The target was an acyl-CoA thioester hydrolase from Alphaproteobacteria.

Target sequence: MARSDFKFHVTKRVRYAEIDAQRVVFNSRYLEYFDIGITEYWRAAGVYDRWPDHSSPEFHVARAEVDYKVPILLDEEIDICVRASRVGKSSMTFLFELHGAGKDDLRASGQLINVHVAEAQGAPAPVPDEFLFLFEAFEARALRA

Starting binder sequence: SVEELAEELSSLSPEELLAKAKEVYDSGDEEKIQKFVAALALAMLKDLLAGKKINGKLRKIYKEFYSRNSESGFEEALEKFR

A model of the two together, with the target as the first chain:
């Protein structure tokens, strides 16, 4: 997995509140960065245009993974790179890389495995075809293995 | 381009779509296969955004690529539309 595998990113500046006692970004903040990235990725793919007013298919995070490689410092700008990697029956996997802005400068990588539910707090349900089509068109590739 | 291919696929007869799907599948060219699947997805997405029913031929071929079916799988998928 390399930065060139990602066609989408969002840039953000690291703020004082995100720093821990070791003067680097606290480990849990990386999941917040993934959330920022995936939100804007879904927007770019057209999810919120297709499902306005928070009506999009509901997903819950079933698994989150972060590999911490190089610390991120206060006031740095980072690129949160995001892509859909694969779709299972009821799940979608999103991959992430964090880089120094505009650089191939891997600071962290990870993934989120999201599970679709048909109703709030309901059981897992198959990922809707319409949802999958958005990301396959955006990524210009097949996503089901 | 994926957009150009999506427009082409939407206009194909069942026989033309089958021939194209077989050609892409038999090529073994992963980039060509990925582009073809993306074009099918885009064509179906355009139907949905226009408030139309998804083109059933495209949907069946799309599903056959994901089931990794043989040449005969494509023929069976399109039998209804001949």
């Amino acid at each position: 997995m390399a930065r060139s595998d990602f066609k989408f990113h969002v840039t953000k500046r690291v703020r004082y509140a995100e720093i821990d006692a070791q003067r680097v970004v606290f480990n849990s903040r990386y999941l917040e960065y993934f959330d920022i990235g995936i939100t804007e990725y879904w927007r770019a793919a057209g999810v919120y245009d297709r499902w306005p007013d928070h009506s999009s298919p509901e997903f819950h995070v079933a698994r989150a993974e972060v590999d911490y490689k190089v610390p991120i410092l206060l006031d740095e700008e980072i690129d949160i790179c995001v892509r859909a990697s694969r779709v299972g029956k009821s799940s979608m996997t999103f991959l992430f890389e964090l880089h120094g802005a505009g650089k191939d400068d891997l600071r962290a990588s990870g993934q989120l495995i999201n599970v679709h539910v048909a109703e709030a707090q309901g059981a897992p349900a198959p990922v809707p075809d319409e949802f999958l089509f958005l990301f396959e068109a955006f990524e210009a590739r097949a996503l089901r293995a | 381009s994926v957009e150009e291919l999506a427009e082409e696929l939407s206009s194909l007869s069942p026989e033309e779509l089958l021939a194209k799907a077989k050609e892409v599948y038999d090529s073994g060219d992963e980039e060509k296969i990925q582009k073809f699947v993306a074009a099918l997805a885009l064509a179906m997405l355009k139907d949905l955004l226009a408030g139309k029913k998804i083109n059933g031929k495209l949907r069946k071929i799309y599903k056959e690529f994901y089931s990794r079916n043989s040449e005969s799988g494509f023929e069976e998928a399109l039998e209804k539309f001949r």

All structures and outcomes here were computed rather than measured, so experiments might show something different.

## Round 1: L42A

The change L42A was predicted to stabilize the complex, and this variant became the incumbent. Leu42, on the binder's third helix, had rested against target Ala137, which alanine only grazed. Meanwhile, binder Val2 gained contact with target Ala140, and binder Ala41 with target Glu136. The shorter side chain may have let the binder settle closer.

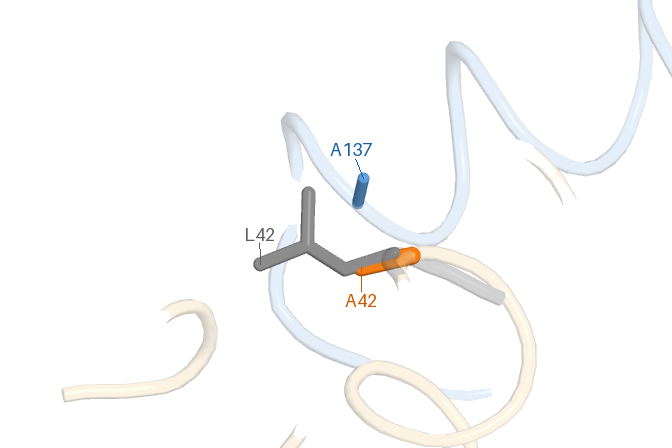
L42A beside target Ala137, with the old side chain in gray, the new one in orange and the target's residues in blue. Throughout, dashed lines are the polar contacts of just the one model drawn; the text follows the consensus of the predictions, so the two can differ.

## Round 2: Y66R

Y66R was predicted to destabilize the complex greatly and was discarded. On the binder's fourth helix, Tyr66 had hydrogen-bonded to target Glu136 and the backbone of Leu143 and Arg144, while lying against Ala142 and Arg144. The arginine variant could not be placed reliably, so its contacts were unknown. In this design, the ring may have supplied support that a flexible side chain could not replace.

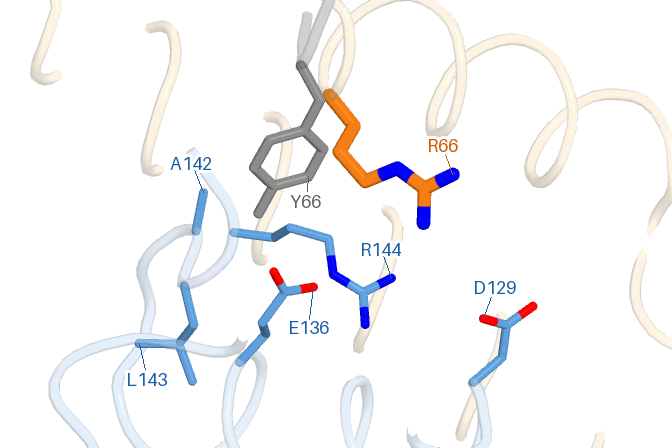
Y66R with target Asp129, Glu136, Ala142, Leu143 and Arg144.

## Round 3: A42F

A42F was predicted to destabilize the complex, so alanine stayed. Binder Ala42 had only brushed target Ala137, and with phenylalanine no dependable binding arrangement emerged. Alanine had now outperformed two larger hydrophobic residues, suggesting that space here was limited.

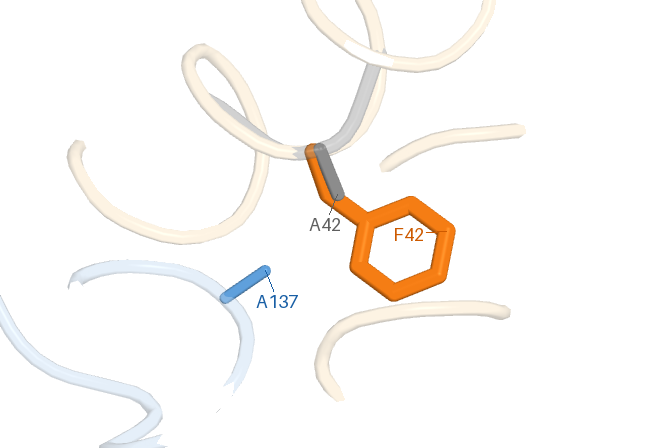
A42F next to target Ala137.

## Round 4: K35E

K35E left the predicted stability about the same and was not kept. At this third-helix position, lysine and glutamate alike made only glancing contact with target Ala140. Reversing a charge often matters little when the side chain has no close charged partner.

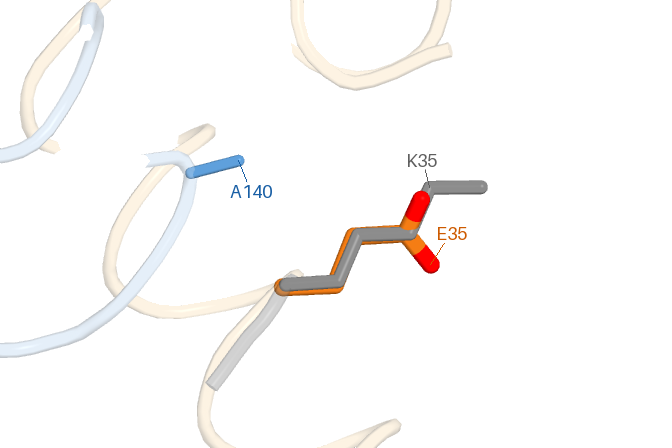
K35E near target Ala140.

## Round 5: R59N

R59N, in the fourth helix, was predicted to stabilize the complex and was carried forward. Binder Arg59 had formed a salt bridge with target Asp129, whereas asparagine found no lasting partner. Binder Ala41 also lost its contact with target Glu136. These losses did not explain the improvement, although exposed salt bridges can contribute little because water already solvates both charges well.

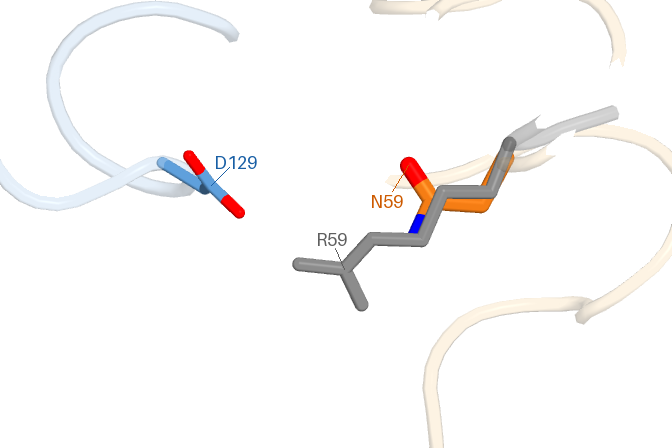
R59N opposite target Asp129.

## Round 6: L45A

With L45A, which was predicted to stabilize the complex, a new incumbent took over. Alanine at this third-helix position still met target Phe133 and Leu134, as leucine had. Binder Ala41 regained target Glu136, binder Ala42 settled against target Ala137, and binder Leu49 moved from target Arg50 to Gly46. Binder Gln34 and Tyr66 lost contact with target Arg141 and Ala142, respectively. Trimming the side chain plausibly let the middle of the helix sit more snugly.

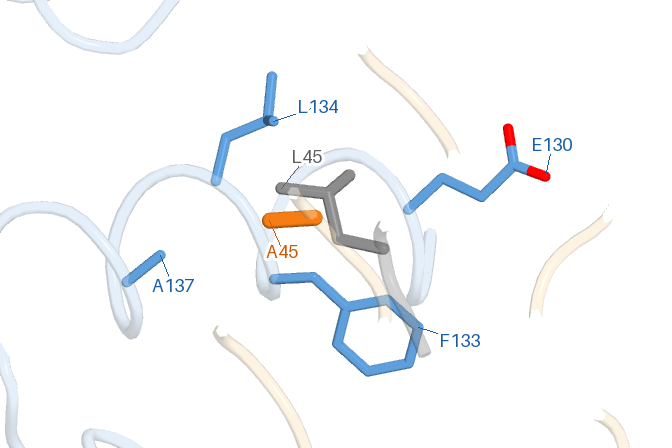
L45A among target Glu130, Phe133, Leu134 and Ala137.

## Round 7: A38L+A41V+N59Q

Together, A38L+A41V+N59Q were predicted to destabilize the complex severely, and none was kept. In the incumbent's third helix, Ala38 had lain against target Ala140 and Arg141, and Ala41 against target Phe133 and Glu136. Binder Asn59 had scarcely reached target Asp129 and Phe133. The variant had no trustworthy placement. Crowding at the two alanine sites was a plausible cause, but no single change could be blamed.

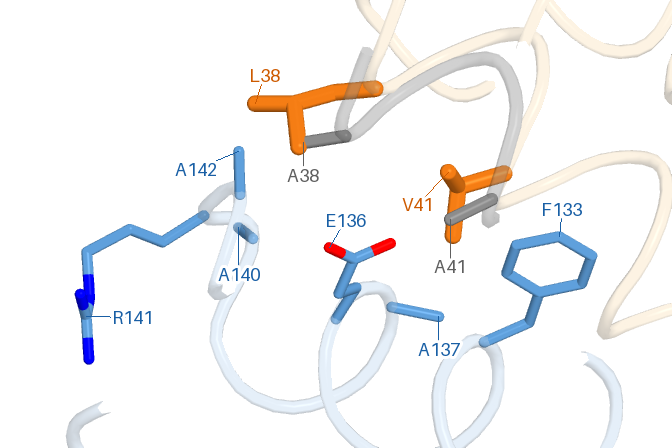
A38L+A41V with target Phe133, Glu136, Ala137, Ala140, Arg141 and Ala142.

## Round 8: A45M

The incumbent held against A45M, which was predicted to destabilize the complex strongly. Methionine still touched target Phe133 and Leu134, but its neighbors shifted. Binder Ala41 lost target Glu136, and binder Leu49 exchanged target Gly46 and Leu134 for Arg50, while binder Tyr66 recovered target Ala142. This undid much of the rearrangement from round 6, as though the longer side chain had propped the helix away.

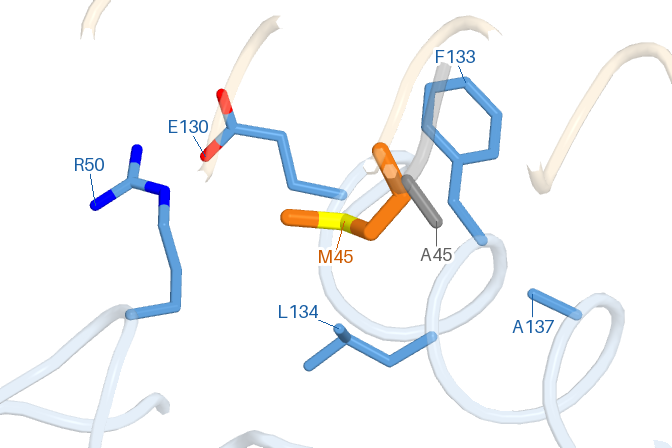
A45M among target Arg50, Glu130, Phe133, Leu134 and Ala137.

## Round 9: L49F

L49F was predicted to destabilize the complex by a wide margin and was dropped. Near the end of the third helix, phenylalanine kept leucine's contacts with target Gly46 and Leu134 and added Arg50. Binder Tyr66 gained a hydrogen bond to the backbone of target Arg144, but binder Ala45 lost target Leu134. The rigid ring may have disturbed neighboring packing enough to outweigh its new contacts.

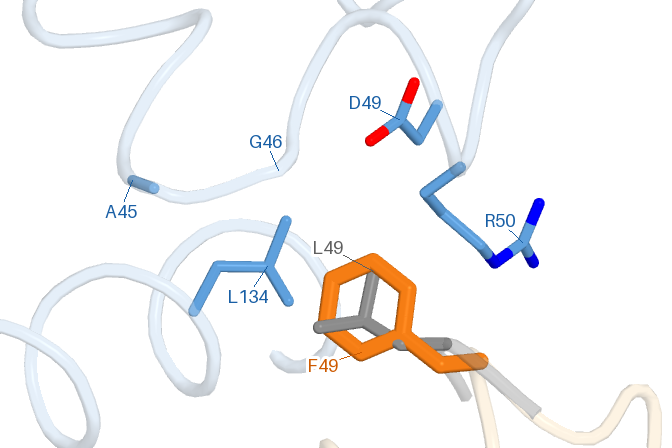
L49F with target Ala45, Gly46, Asp49, Arg50 and Leu134.

## Round 10: A38S

Adding a hydroxyl through A38S was predicted to destabilize the complex, leaving the incumbent in place. Serine met target Ala140 and Arg141 just as alanine had, so the contacts offered no explanation. One possibility was the cost of partly burying a polar group without a hydrogen-bond partner.

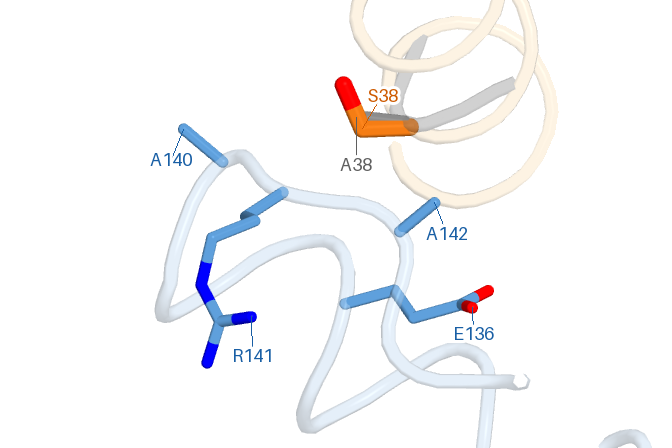
A38S beside target Glu136, Ala140, Arg141 and Ala142.

## Round 11: K63S

Predicted stability was essentially unchanged by K63S, and lysine was retained. In the incumbent's fourth helix, Lys63 formed a salt bridge with target Asp129, while serine made no persistent contact. That bridge apparently added little, perhaps because desolvating and restraining a flexible lysine offset the attraction.

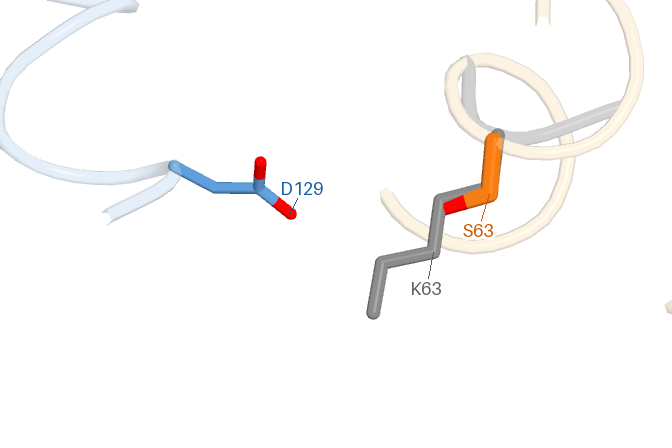
K63S opposite target Asp129.

## Round 12: A41K

A41K was predicted to destabilize the complex sharply and was set aside. Binder Ala41 had fitted against target Phe133 and Glu136, and with lysine the binder's position became uncertain. Although a nearby glutamate can attract lysine, this site probably lacked room for a long, charged side chain.

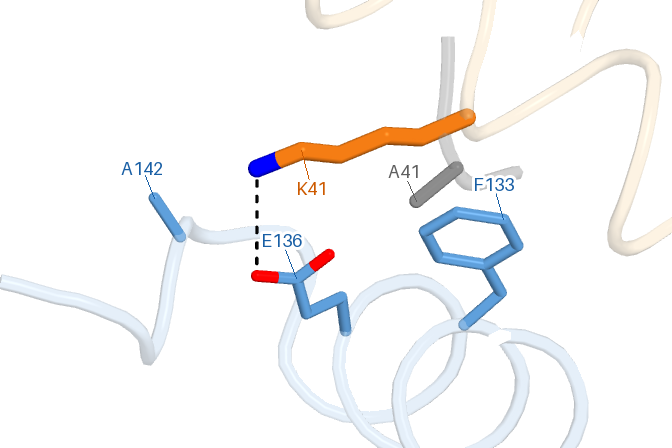
A41K with target Phe133, Glu136 and Ala142.

## Round 13: A38F

The change A38F was predicted to destabilize the complex greatly, so the incumbent stood. Alanine's methyl group had nestled against target Ala140 and Arg141, whereas the phenylalanine variant yielded no convincing bound structure. Taken with the serine result, this suggested a site suited to something both small and nonpolar.

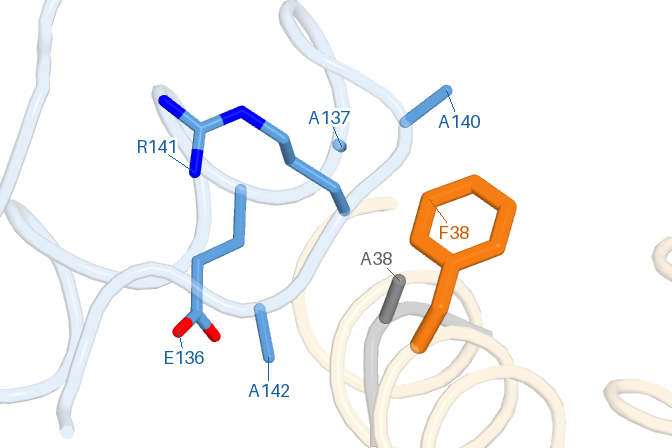
A38F among target Glu136, Ala137, Ala140, Arg141 and Ala142.

## Round 14: A45F

A45F, predicted to destabilize the complex, was not adopted. The ring retained target Phe133 and Leu134 and reached Arg50, while binder Gln34 and Tyr66 regained target Arg141 and Ala142, respectively. As with methionine, however, binder Ala41 lost target Glu136, and binder Leu49 traded target Gly46 and Leu134 for Arg50. All three larger residues at position 45 thus seemed to seat the helix less well than alanine, though size alone did not explain why methionine fared worse than phenylalanine.

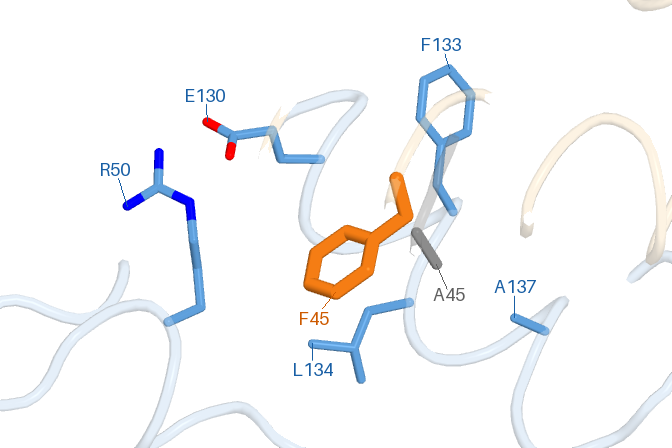
A45F with target Arg50, Glu130, Phe133, Leu134 and Ala137.

## Round 15: L49K

Introducing a charge with L49K was predicted to destabilize the complex, and leucine stayed. Lysine preserved the contacts with target Gly46 and Leu134, and binder Leu48 gained one with target Arg50. Lost contacts therefore could not account for the result. Leucine's compact hydrocarbon may simply have suited this nonpolar spot better.

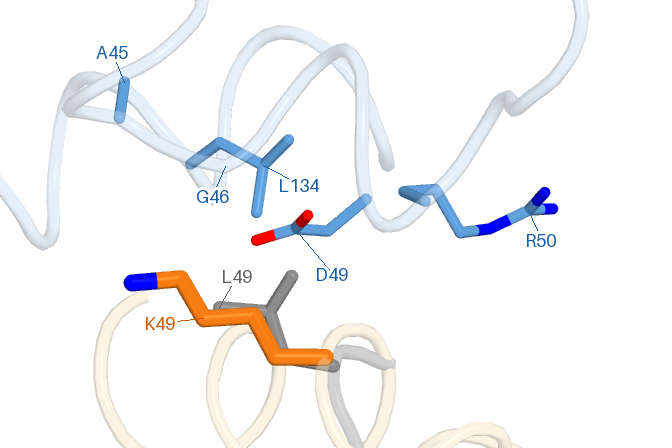
L49K near target Ala45, Gly46, Asp49, Arg50 and Leu134.

## Round 16: L40M+N59R+Y66R

The combination L40M+N59R+Y66R was predicted to stabilize the complex, and all three changes entered the incumbent. Position 40, in the third helix, had no consistent target contact as either leucine or methionine. Where Asn59 had only skimmed the target, the restored Arg59 formed salt bridges with target Asp129 and Glu130. Binder Tyr66 had hydrogen-bonded to target Glu136 and leaned on Arg144; Arg66 instead made a salt bridge with Glu136 and a hydrogen bond to the backbone of target Leu143.

Elsewhere, binder Leu48 gained target Arg50 and Leu134, and binder Ile54, in a loop, reached target Phe133. Binder Ala42 and Ala45 lost target Ala137 and Leu134, respectively. Y66R alone had fared very poorly, and removing Arg59 had once helped, so these arginines appeared to depend on their surroundings, possibly including Met40 or the earlier L45A. No one change could be credited.

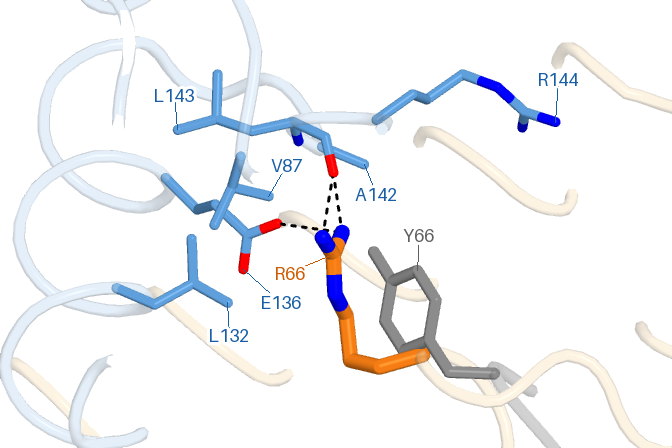
Y66R with target Val87, Leu132, Glu136, Ala142, Leu143 and Arg144.

## Round 17: A41M+A45M+L49F

A41M+A45M+L49F was predicted to destabilize the complex severely and was rejected. Binder Ala41 had contacted target Phe133 and Glu136, binder Ala45 had shared Phe133, and binder Leu49 had met target Gly46 and Leu134. Enlarging all three left no reliable model of the complex. Crowding along the third helix would fit the earlier single changes at these sites, though the contributions could not be separated here.

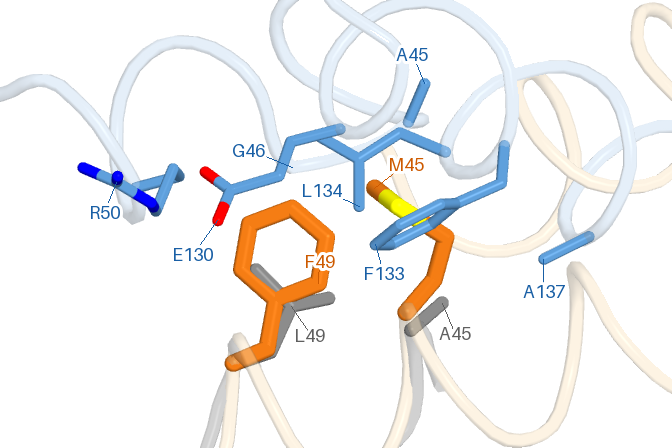
A45M+L49F laid onto the earlier design's pose, with target residues including Gly46, Arg50, Phe133 and Leu134.

## The best design and what the target favored

The best design overall came from round 16: SVEELAEELSSLSPEELLAKAKEVYDSGDEEKIQKFVAAMAAAMAKDLLAGKKINGKLRKIYKEFRSRNSESGFEEALEKFR

It differed from the start by L40M+L42A+L45A+Y66R, position 59 having returned to arginine. Together, these changes were predicted to stabilize the complex greatly.

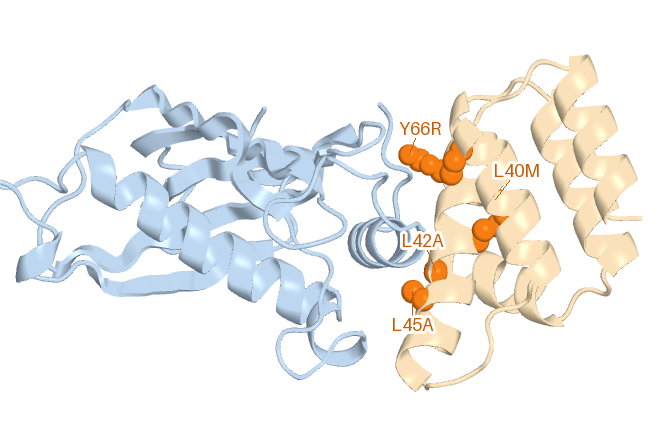
The whole final complex, with the target in pale blue, the binder in pale orange and side chains that differ from the start as orange spheres.

The predictions favored a binder that surrounded target Phe133 with largely nonpolar side chains. In the final, confidently modelled interface, these were binder Ala41, Met44, Ala45, Leu48, Ile54 and Tyr62. Binder Leu48 and Leu49 covered target Leu134, while Gln34, Val37 and Ala38 met the target's loop at Arg141 and Ala142. Of the residues tried, alanine did best at binder positions 38, 41, 42 and 45, and leucine at 49, suggesting a flat helical face with larger aliphatic side chains at one end.

Around that center, the favored design paired binder Arg59 with target Asp129 and Glu130, binder Tyr62 and Arg66 with target Glu136, and binder Glu30 with target Arg144. The two binder arginines were favored only as part of a combination, and the lysines at 35 and 63 could be replaced with little predicted effect. What the predictions disfavored was added bulk at binder positions 38, 41, 42 and 45, serine at 38, lysine at 41 or 49, and phenylalanine at 49, even where the new side chain reached more of the target.